The target is a Pectobacterium protein containing a HicB-like antitoxin domain, and the sequence used here may cover only that domain. Its binding site combines a patch of strands with neighboring helices, and the binder designed against it was a nanobody.

Target sequence: MMKYTICIHQAENGDHSGFVPDIAGCYFAGNSLEAAIADAYAAIDTHLVYQAEKGKAIPLAKDISEYINDDDCRNSYLTCIDIDIAKYTANAI

Starting nanobody: QLQLVESGGGLVQAGGSMRLSCAASRNISTHVMGWHRQAPGKQRELVAKIWFGFISYADSVKGRFTISRDNTKNTVYLQMNSLKVEDTAVYYCAAEDSRTFSEYWGQGTQVTVSS

Modelled complex:
């Protein structure tokens, strides 16, 4: 299991959007917090599959404390989600 | 097919302002929208990008350029203030779908800043 930090912004109408700072280009959105988190899991799966297909190592997750003062995460909610990375590294065993 | 058309480029004196527009042929709400530029003999560089409430600028344009979008018009804007000669370039609008990894590019609009 790897704990990826996600940065989430809530708009006034309840829409949520965000990104995964340890995975470049990984963006997600939903019309509720629950929908946005579900989309974050899908976005991460898509990006980790893509990086594995390119022969790249799975991005290592930094601790959430690394992002509390990050300019790109400022004014965002921070949380972690657990990702089972074994399915992206199965051929490395 | 997503088509992007830039407009608003031209000649401007240093210290002046200019606003670029990028019209998309269909909905862009799921795309990372951005402005890039390429000066003669240089590599294309990111100027600004926008994804929902997240905005990022190149250091060379911070405080001078503002990216925005109007989702009801499928349009992205770049307001350029305090223009410098080194801002002279062809400016391209780009859209990236973060799920299919598809990239779409406009034809570019020339911005020329004279001293």
């Amino acid at each position: 299991m790897m704990k990826y930090t996600i940065c989430i912004h809530q708009a006034e109408n309840g829409d949520h959007s965000g990104f995964v700072p340890d995975i470049a280009g990984c963006y997600f959105a939903g019309n509720s917090l629950e929908a946005a988190i579900a989309d974050a899991y899908a976005a991460i799966d898509t990006h980790l599959v893509y990086q594995a297909e390119k022969g790249k190592a799975i991005p290592l997750a930094k601790d959430i404390s690394e992002y509390i003062n990050d300019d790109d995460c400022r004014n965002s909610y921070l949380t972690c989600i657990d990702i089972d990375i074994a399915k992206y590294t199965a051929n490395a065993i | 097919q997503l088509q992007l058309v830039e407009s608003g480029g031209g000649l401007v004196q240093a210290g002046g302002s200019m606003r670029l527009s990028c019209a998309a042929s269909r909905n862009i709400s799921t795309h990372v929208m951005g402005w890039h530029r390429q000066a003669p003999g240089k590599q294309r560089e990111l100027v600004a990008k926008i994804w929902f409430g997240f905005i990022s600028y190149a250091d060379s344009v911070k405080g001078r350029f503002t990216i925005s979008r109007d989702n009801t018009k499928n349009t992205v804007y770049l307001q350029m203030n305090s223009l410098k000669v080194e801002d002279t370039a062809v400016y391209y609008c780009a859209a990236e779908d973060s799920r299919t990894f598809s990239e779409y590019w406009g034809q570019g609009t020339q911005v020329t800043v004279s001293s």

All structures and binding changes described here came from a model's assessment of each variant's interface, and none was measured. Residues are numbered sequentially along each chain, without an antibody numbering scheme.

In the starting design, the nanobody's CDR2 loop lay on the target's strands, with Trp51 against Tyr27 and Phe28, Phe52 against Ser17 and Ala29, and Phe54 against His9, Gly18 and Phe19. Target Tyr27 also made a hydrogen bond with Lys49 of CDR2 and touched Val32 of CDR1. CDR3 covered a helical part of the site. Its Arg99 formed a salt bridge with target Asp39, hydrogen-bonded to the Tyr27 backbone and lay along Ala43 and Thr46. The backbone of binder Ser98 bonded to target His47, and binder Phe101 rested on Thr46, His47 and Tyr50.

The first variant put glutamate in place of Phe52 and serine in place of Phe101, and was predicted to bind more weakly than the start. The model could not place this nanobody reliably, so its new contacts are unknown. Both replacements exchanged a ring that had packed against the target for a polar side chain. Lost packing is a plausible cause, though either position could have been responsible.

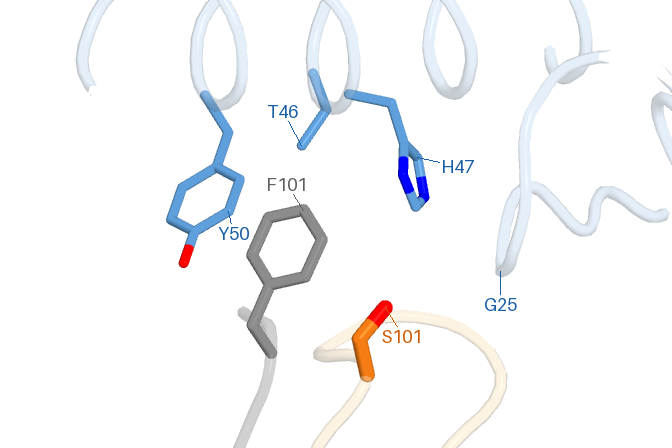
Serine in place of Phe101 near target Thr46, His47 and Tyr50, with the old side chain gray, the new one orange and target residues blue. Throughout, dashed lines are the polar contacts of just the one model drawn; a bond that most other predictions lack is treated as absent in the text.

Leucine in place of Phe54, together with threonine in place of Ile55, gave a large predicted gain and became the running best. Leu54 kept the ring's contacts with target His9, Gly18 and Phe19 and added Ser17. Thr55 just grazed target Asp72, where isoleucine had made no steady contact. Nearby, binder Trp51 gained hydrogen bonds to the backbone of target Gly18 and Phe28. The smaller, branched leucine may have let the loop settle better on the strands, although its effect was not separated from the threonine's.

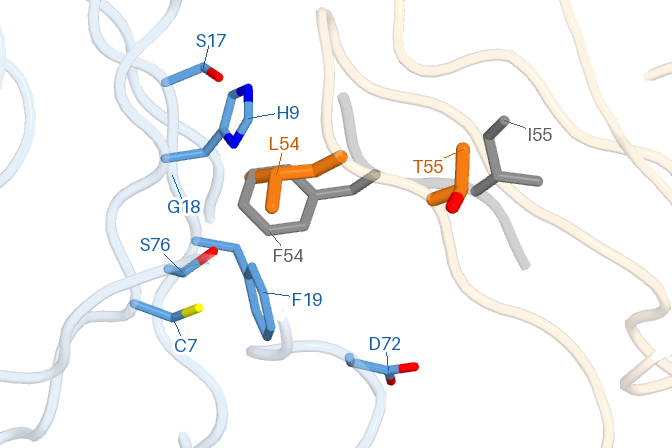
Leucine in place of Phe54 and threonine in place of Ile55, with target His9, Ser17, Gly18, Phe19 and Asp72.

With phenylalanine in place of both Trp51 and Leu54, the next variant was predicted to bind more weakly than the running best. Phe51 lay against target Tyr27, Phe28 and Ala29, but the backbone hydrogen bonds that Trp51 had made were gone. Phe54 spread farther than leucine, reaching target Cys7, Ile8 and Ser76. Touching more residues evidently did not ensure a better fit, and neither replacement was kept.

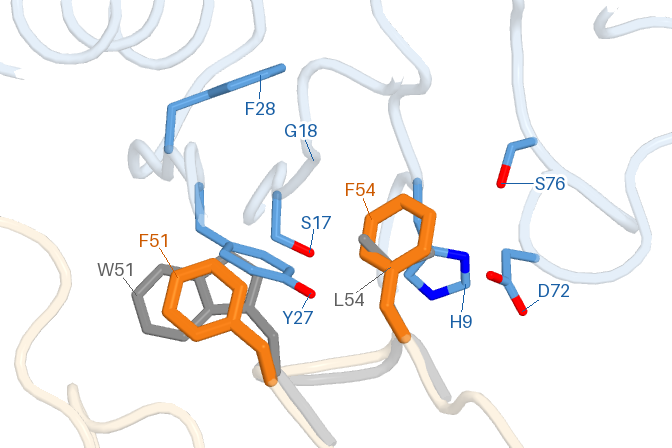
Phenylalanine in place of Trp51 and Leu54, with target His9, Ser17, Gly18, Tyr27 and Phe28.

Tryptophan in place of Val32 and aspartate in place of Glu96 brought a large predicted loss. Val32 had leaned on target Tyr27, while Glu96 had only brushed Gly25. No dependable arrangement of the complex emerged. A bulky indole may not fit where valine sat, but shortening the acidic side chain could also have disturbed CDR3.

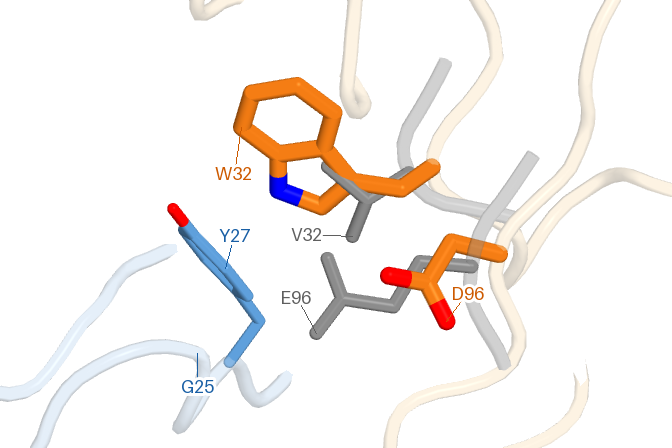
Tryptophan in place of Val32 and aspartate in place of Glu96, beside target Gly25 and Tyr27.

A variant with alanine in place of Gly53 and tryptophan in place of Phe101 was predicted to bind much more weakly. Ala53 pressed on target His9, which glycine had scarcely reached, and Trp101 met the same Thr46, His47 and Tyr50 as before. The missing contacts were elsewhere: binder Ser98 lost its bond to target His47, and binder Arg99 came away from Thr46. The larger ring may have displaced its CDR3 neighbors, though the added methyl group in CDR2 may also have hurt.

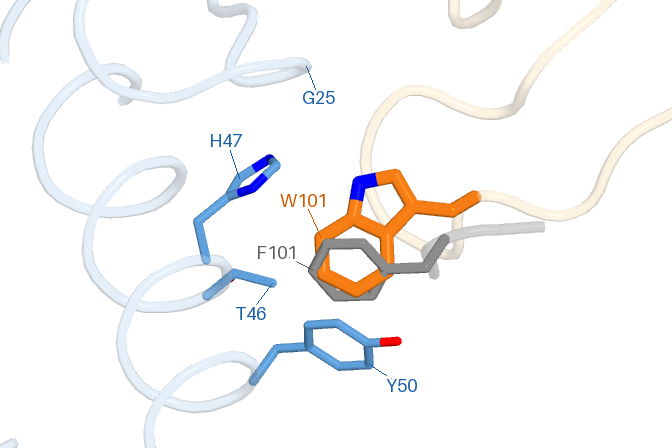
Tryptophan in place of Phe101, with target Thr46, His47 and Tyr50.

Valine in place of Lys49 and lysine in place of Ser56 led to a predicted loss. Val49 packed against target Tyr27, which Lys49 only skimmed in the running best. Lys56 lay against target Phe19 and Asp72, but gave up serine's hydrogen bond to Asp72 and formed no salt bridge in return. Binder Trp51 also lost its bond to the target Gly18 backbone. The new packing apparently did not repay the lost polar contacts.

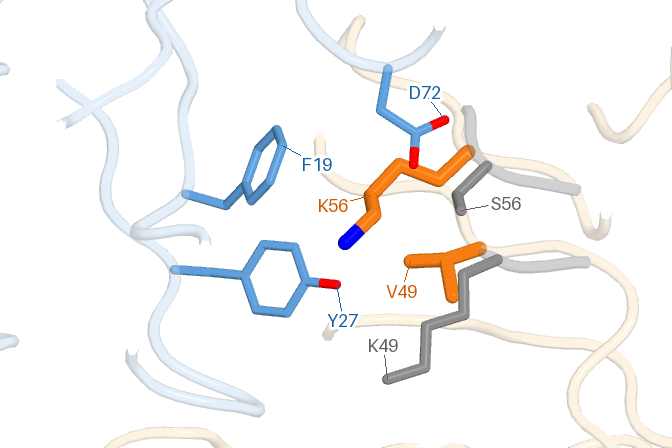
Valine in place of Lys49 and lysine in place of Ser56, with target Phe19, Tyr27 and Asp72.

Glycine in place of Phe52, made alone, was predicted to bind more tightly and was carried forward. The ring had covered target Ser17 and Ala29, whereas glycine made only faint contact with Ser17, so the contacts do not explain the gain. Glycine has no side chain and allows backbone angles that other residues resist, which may have eased crowding or strain in the loop.

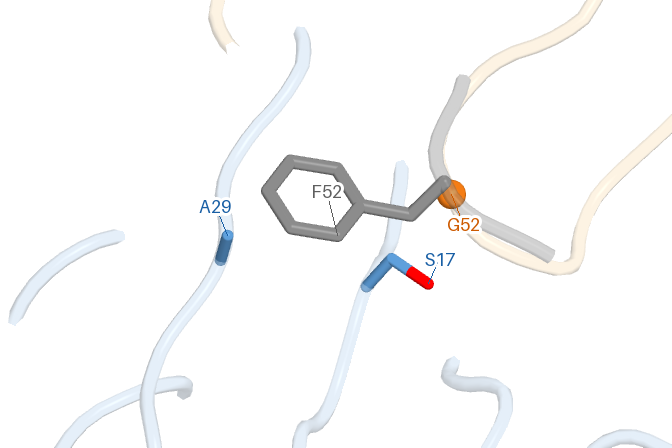
Glycine in place of Phe52, beside target Ser17 and Ala29.

Phenylalanine in place of Trp51, now paired with histidine in place of Ser56, produced a predicted gain, and both entered the running best. Phe51 kept the packing against target Ser17, Tyr27, Phe28 and Ala29 without tryptophan's hydrogen bonds. His56 preserved the hydrogen bond to target Asp72 and packed against it too, as a polar ring can. Target Tyr27 gained contact with binder Leu54 and lost it with Ser98. Phe51 had now appeared in both a loss and a gain, so its own contribution was uncertain, but tryptophan's bonds were dispensable in this setting.

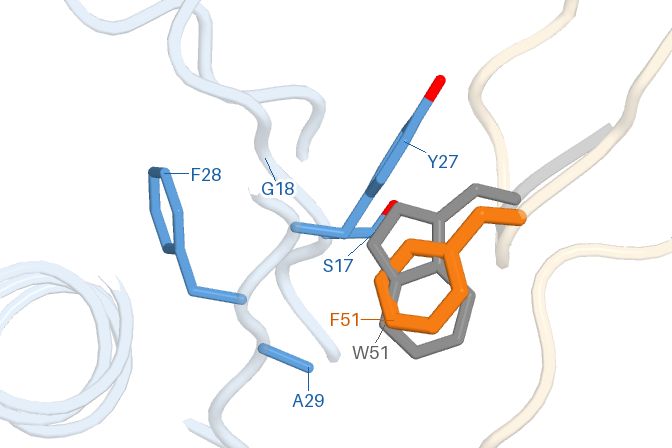
Phenylalanine in place of Trp51, with target Ser17, Gly18, Tyr27, Phe28 and Ala29.

Alanine in place of Gly53 and phenylalanine in place of Leu54 weakened predicted binding. Ala53 retained the backbone hydrogen bond that glycine now made to target Ser17, and added contacts with His9 and Ala11. Phe54 reached target Asp72 but left Ser17 and Gly18. Binder Phe51 gained a backbone bond to Ser17, and Ser98 returned to Tyr27. Despite these additions, a design with phenylalanine at 54 again trailed one with leucine, suggesting that leucine's shape suited this patch better.

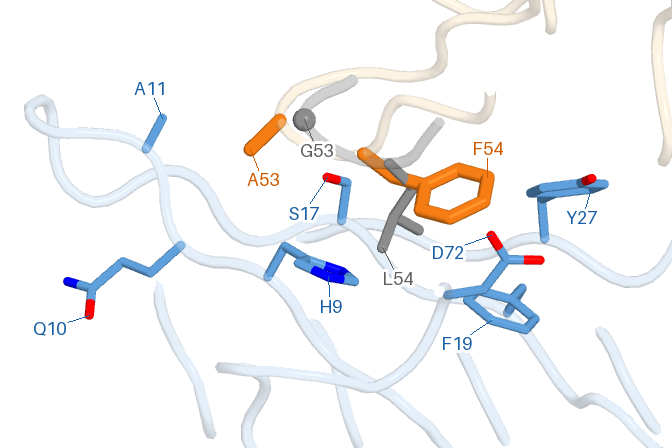
Alanine in place of Gly53 and phenylalanine in place of Leu54, with target His9, Ala11, Ser17, Phe19, Tyr27 and Asp72.

Isoleucine in place of both Thr55 and Tyr57 left predicted binding about the same, and the running best stood. The old residues had only brushed target Asp72. Ile55 did likewise, and Ile57 had no lasting contact. Both positions seemed peripheral, which hints that the earlier gain from changing 54 and 55 together owed more to the leucine.

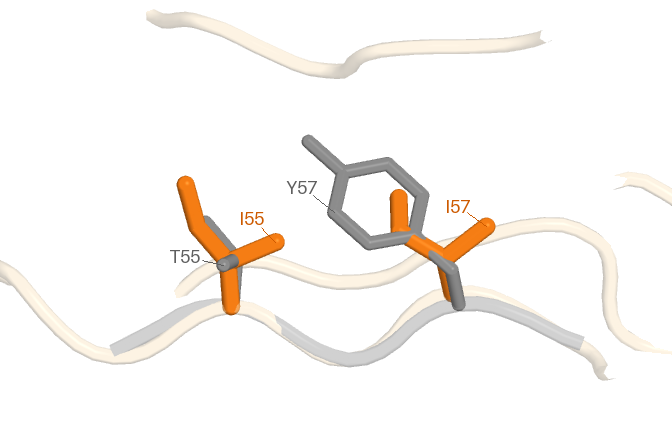
Isoleucine in place of Thr55 and Tyr57, with no target residue near enough to be drawn.

Tyrosine in place of both Arg99 and Phe101 caused a large predicted loss. Tyr99 hydrogen-bonded to target Asp39 and touched Ala43, but the salt bridge, the bond to the Tyr27 backbone and the contact with Thr46 disappeared. Tyr101 gained a hydrogen bond to target His47 while also leaving Thr46. A neutral hydroxyl is probably a poor substitute for arginine's charged tip, which can engage several acceptors at once, though both replacements may have contributed.

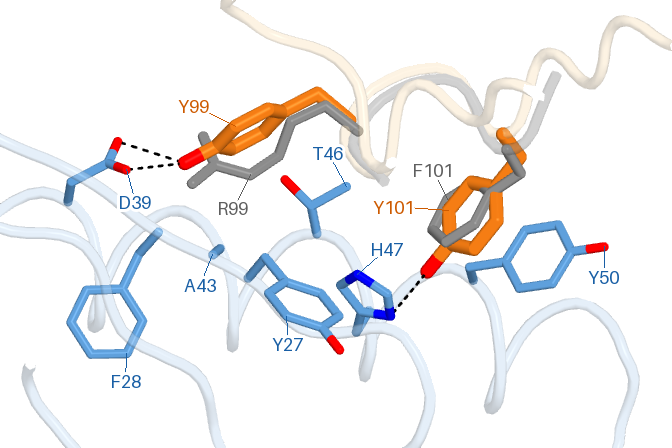
Tyrosine in place of Arg99 and Phe101, with target Tyr27, Asp39, Ala43, Thr46, His47 and Tyr50.

The variant carrying leucine in place of Gly52 and phenylalanine in place of Arg99 was predicted to bind far more weakly. Its position on the target was too uncertain for contacts to be read. On chemical grounds, phenylalanine could not reproduce arginine's salt bridge to target Asp39, and leucine returned bulk to a spot near target Ser17 where removing it had helped.

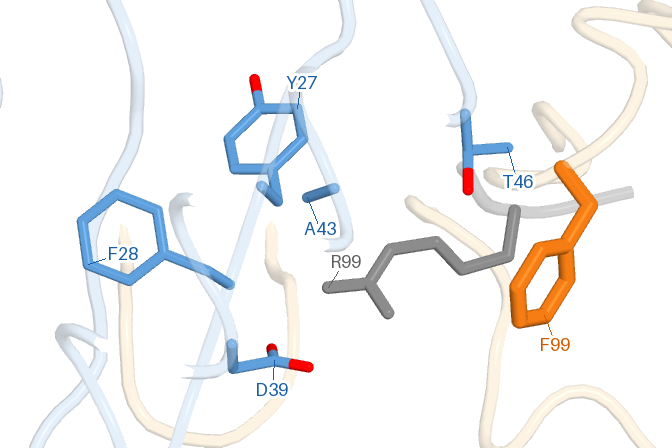
Phenylalanine in place of Arg99, with target Tyr27, Asp39, Ala43 and Thr46.

On its own, tyrosine in place of Phe101 gave a predicted loss. The ring still lay against target His47 and Tyr50 but no longer against Thr46. Because these side chains differ only by a hydroxyl, the comparison was unusually clean. The extra polar group probably shifted the ring from a snug seat on the helix.

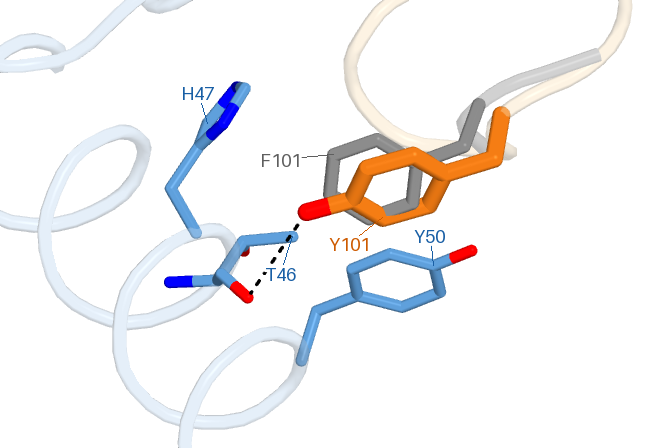
Tyrosine in place of Phe101, beside target Thr46, His47 and Tyr50.

Serine in place of Gly53 with lysine in place of Arg99 was predicted to bind more weakly. Ser53 kept the backbone bond to target Ser17 and added packing and a hydrogen bond with His9, while binder Phe51 lost touch with Ser17. Lys99 merely grazed target Thr46, with none of arginine's links to Asp39, Tyr27 or Ala43. Positive charge alone thus seemed insufficient at 99, although the serine may share the blame.

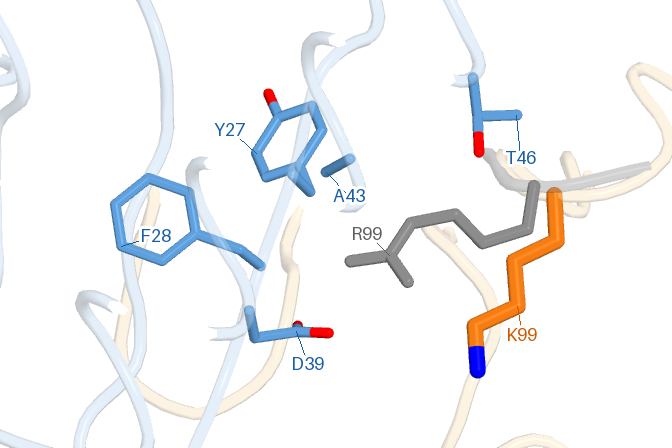
Lysine in place of Arg99, with target Tyr27, Asp39, Ala43 and Thr46.

Phenylalanine in place of Gly52 and serine in place of His56 restored two starting residues, at a large predicted loss. Phe52 again covered target Ser17 and Ala29, but binder Gly53 lost its backbone bond to Ser17, and binder Leu54 parted from Tyr27. Ser56 held the hydrogen bond to target Asp72 without histidine's packing. This fitted the idea that a ring at 52 made its contacts at its neighbors' expense.

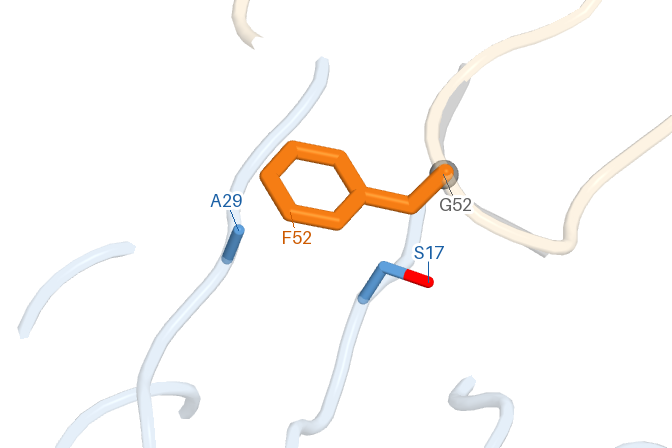
Phenylalanine in place of Gly52, beside target Ser17 and Ala29.

With arginine in place of Thr55 and glutamine in place of Ser98, the nanobody was predicted to bind much more weakly. Arg55 found no steady partner on the target. Gln98 packed against target Tyr27 and bonded to its backbone, instead of bonding to His47 as Ser98 had. Binder Arg99 lost its own bond to that Tyr27 backbone and its contact with Ala43, and binder Phe51 slipped off Ser17. Glutamine may have competed with arginine for the same stretch of backbone.

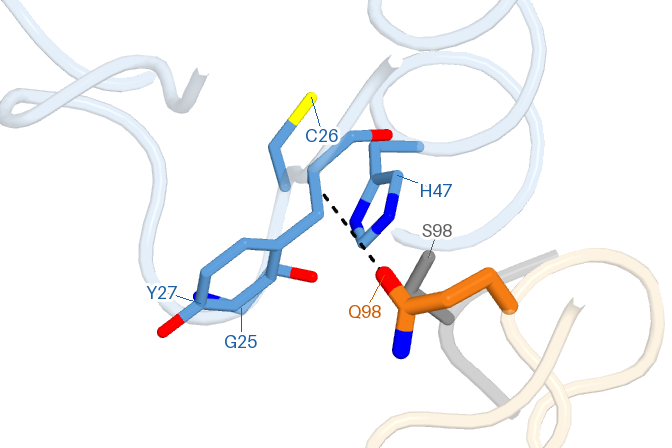
Glutamine in place of Ser98, with target Gly25, Cys26, Tyr27 and His47.

The best design overall carried phenylalanine in place of Trp51, glycine in place of Phe52, leucine in place of Phe54, threonine in place of Ile55 and histidine in place of Ser56, all in CDR2. It was predicted to bind far more tightly than the start. Its confidently modelled interface also included a salt bridge from framework Lys62 to target Asp71.

Best design: QLQLVESGGGLVQAGGSMRLSCAASRNISTHVMGWHRQAPGKQRELVAKIFGGLTHYADSVKGRFTISRDNTKNTVYLQMNSLKVEDTAVYYCAAEDSRTFSEYWGQGTQVTVSS

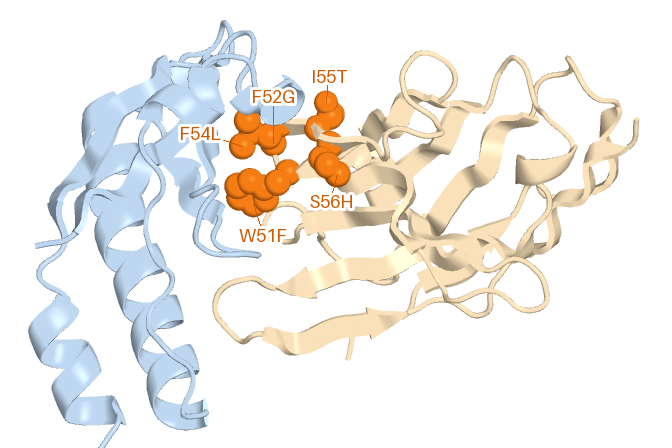
The whole final complex, with the target pale blue, the binder pale orange and side chains that differ from the start as orange spheres.

On the target's helical side, the predictions favored a binder with arginine at 99 to span Asp39 and the Tyr27 backbone, phenylalanine at 101 against Thr46, His47 and Tyr50, and a small serine at 98 with its backbone bonded to His47. On the strands they favored a compact CDR2: an aromatic ring at 51 over target Tyr27 and Phe28, glycines at 52 and 53 beside Ser17, and leucine at 54 against His9 and Phe19. Binder Val32 on target Tyr27 and binder His56 on target Asp72 supported these contacts, while 55 and 57 tolerated isoleucine.

The clearest things to avoid were phenylalanine at 52 and tyrosine at 101, each judged from a single replacement. Paired replacements also argued against giving up Arg99, placing lysine at 56 alongside valine at 49, or enlarging 32, 53, 54, 98 or 101. Overall, the predictions favored side chains that fitted without disturbing their neighbors' contacts over those that simply touched more of the target.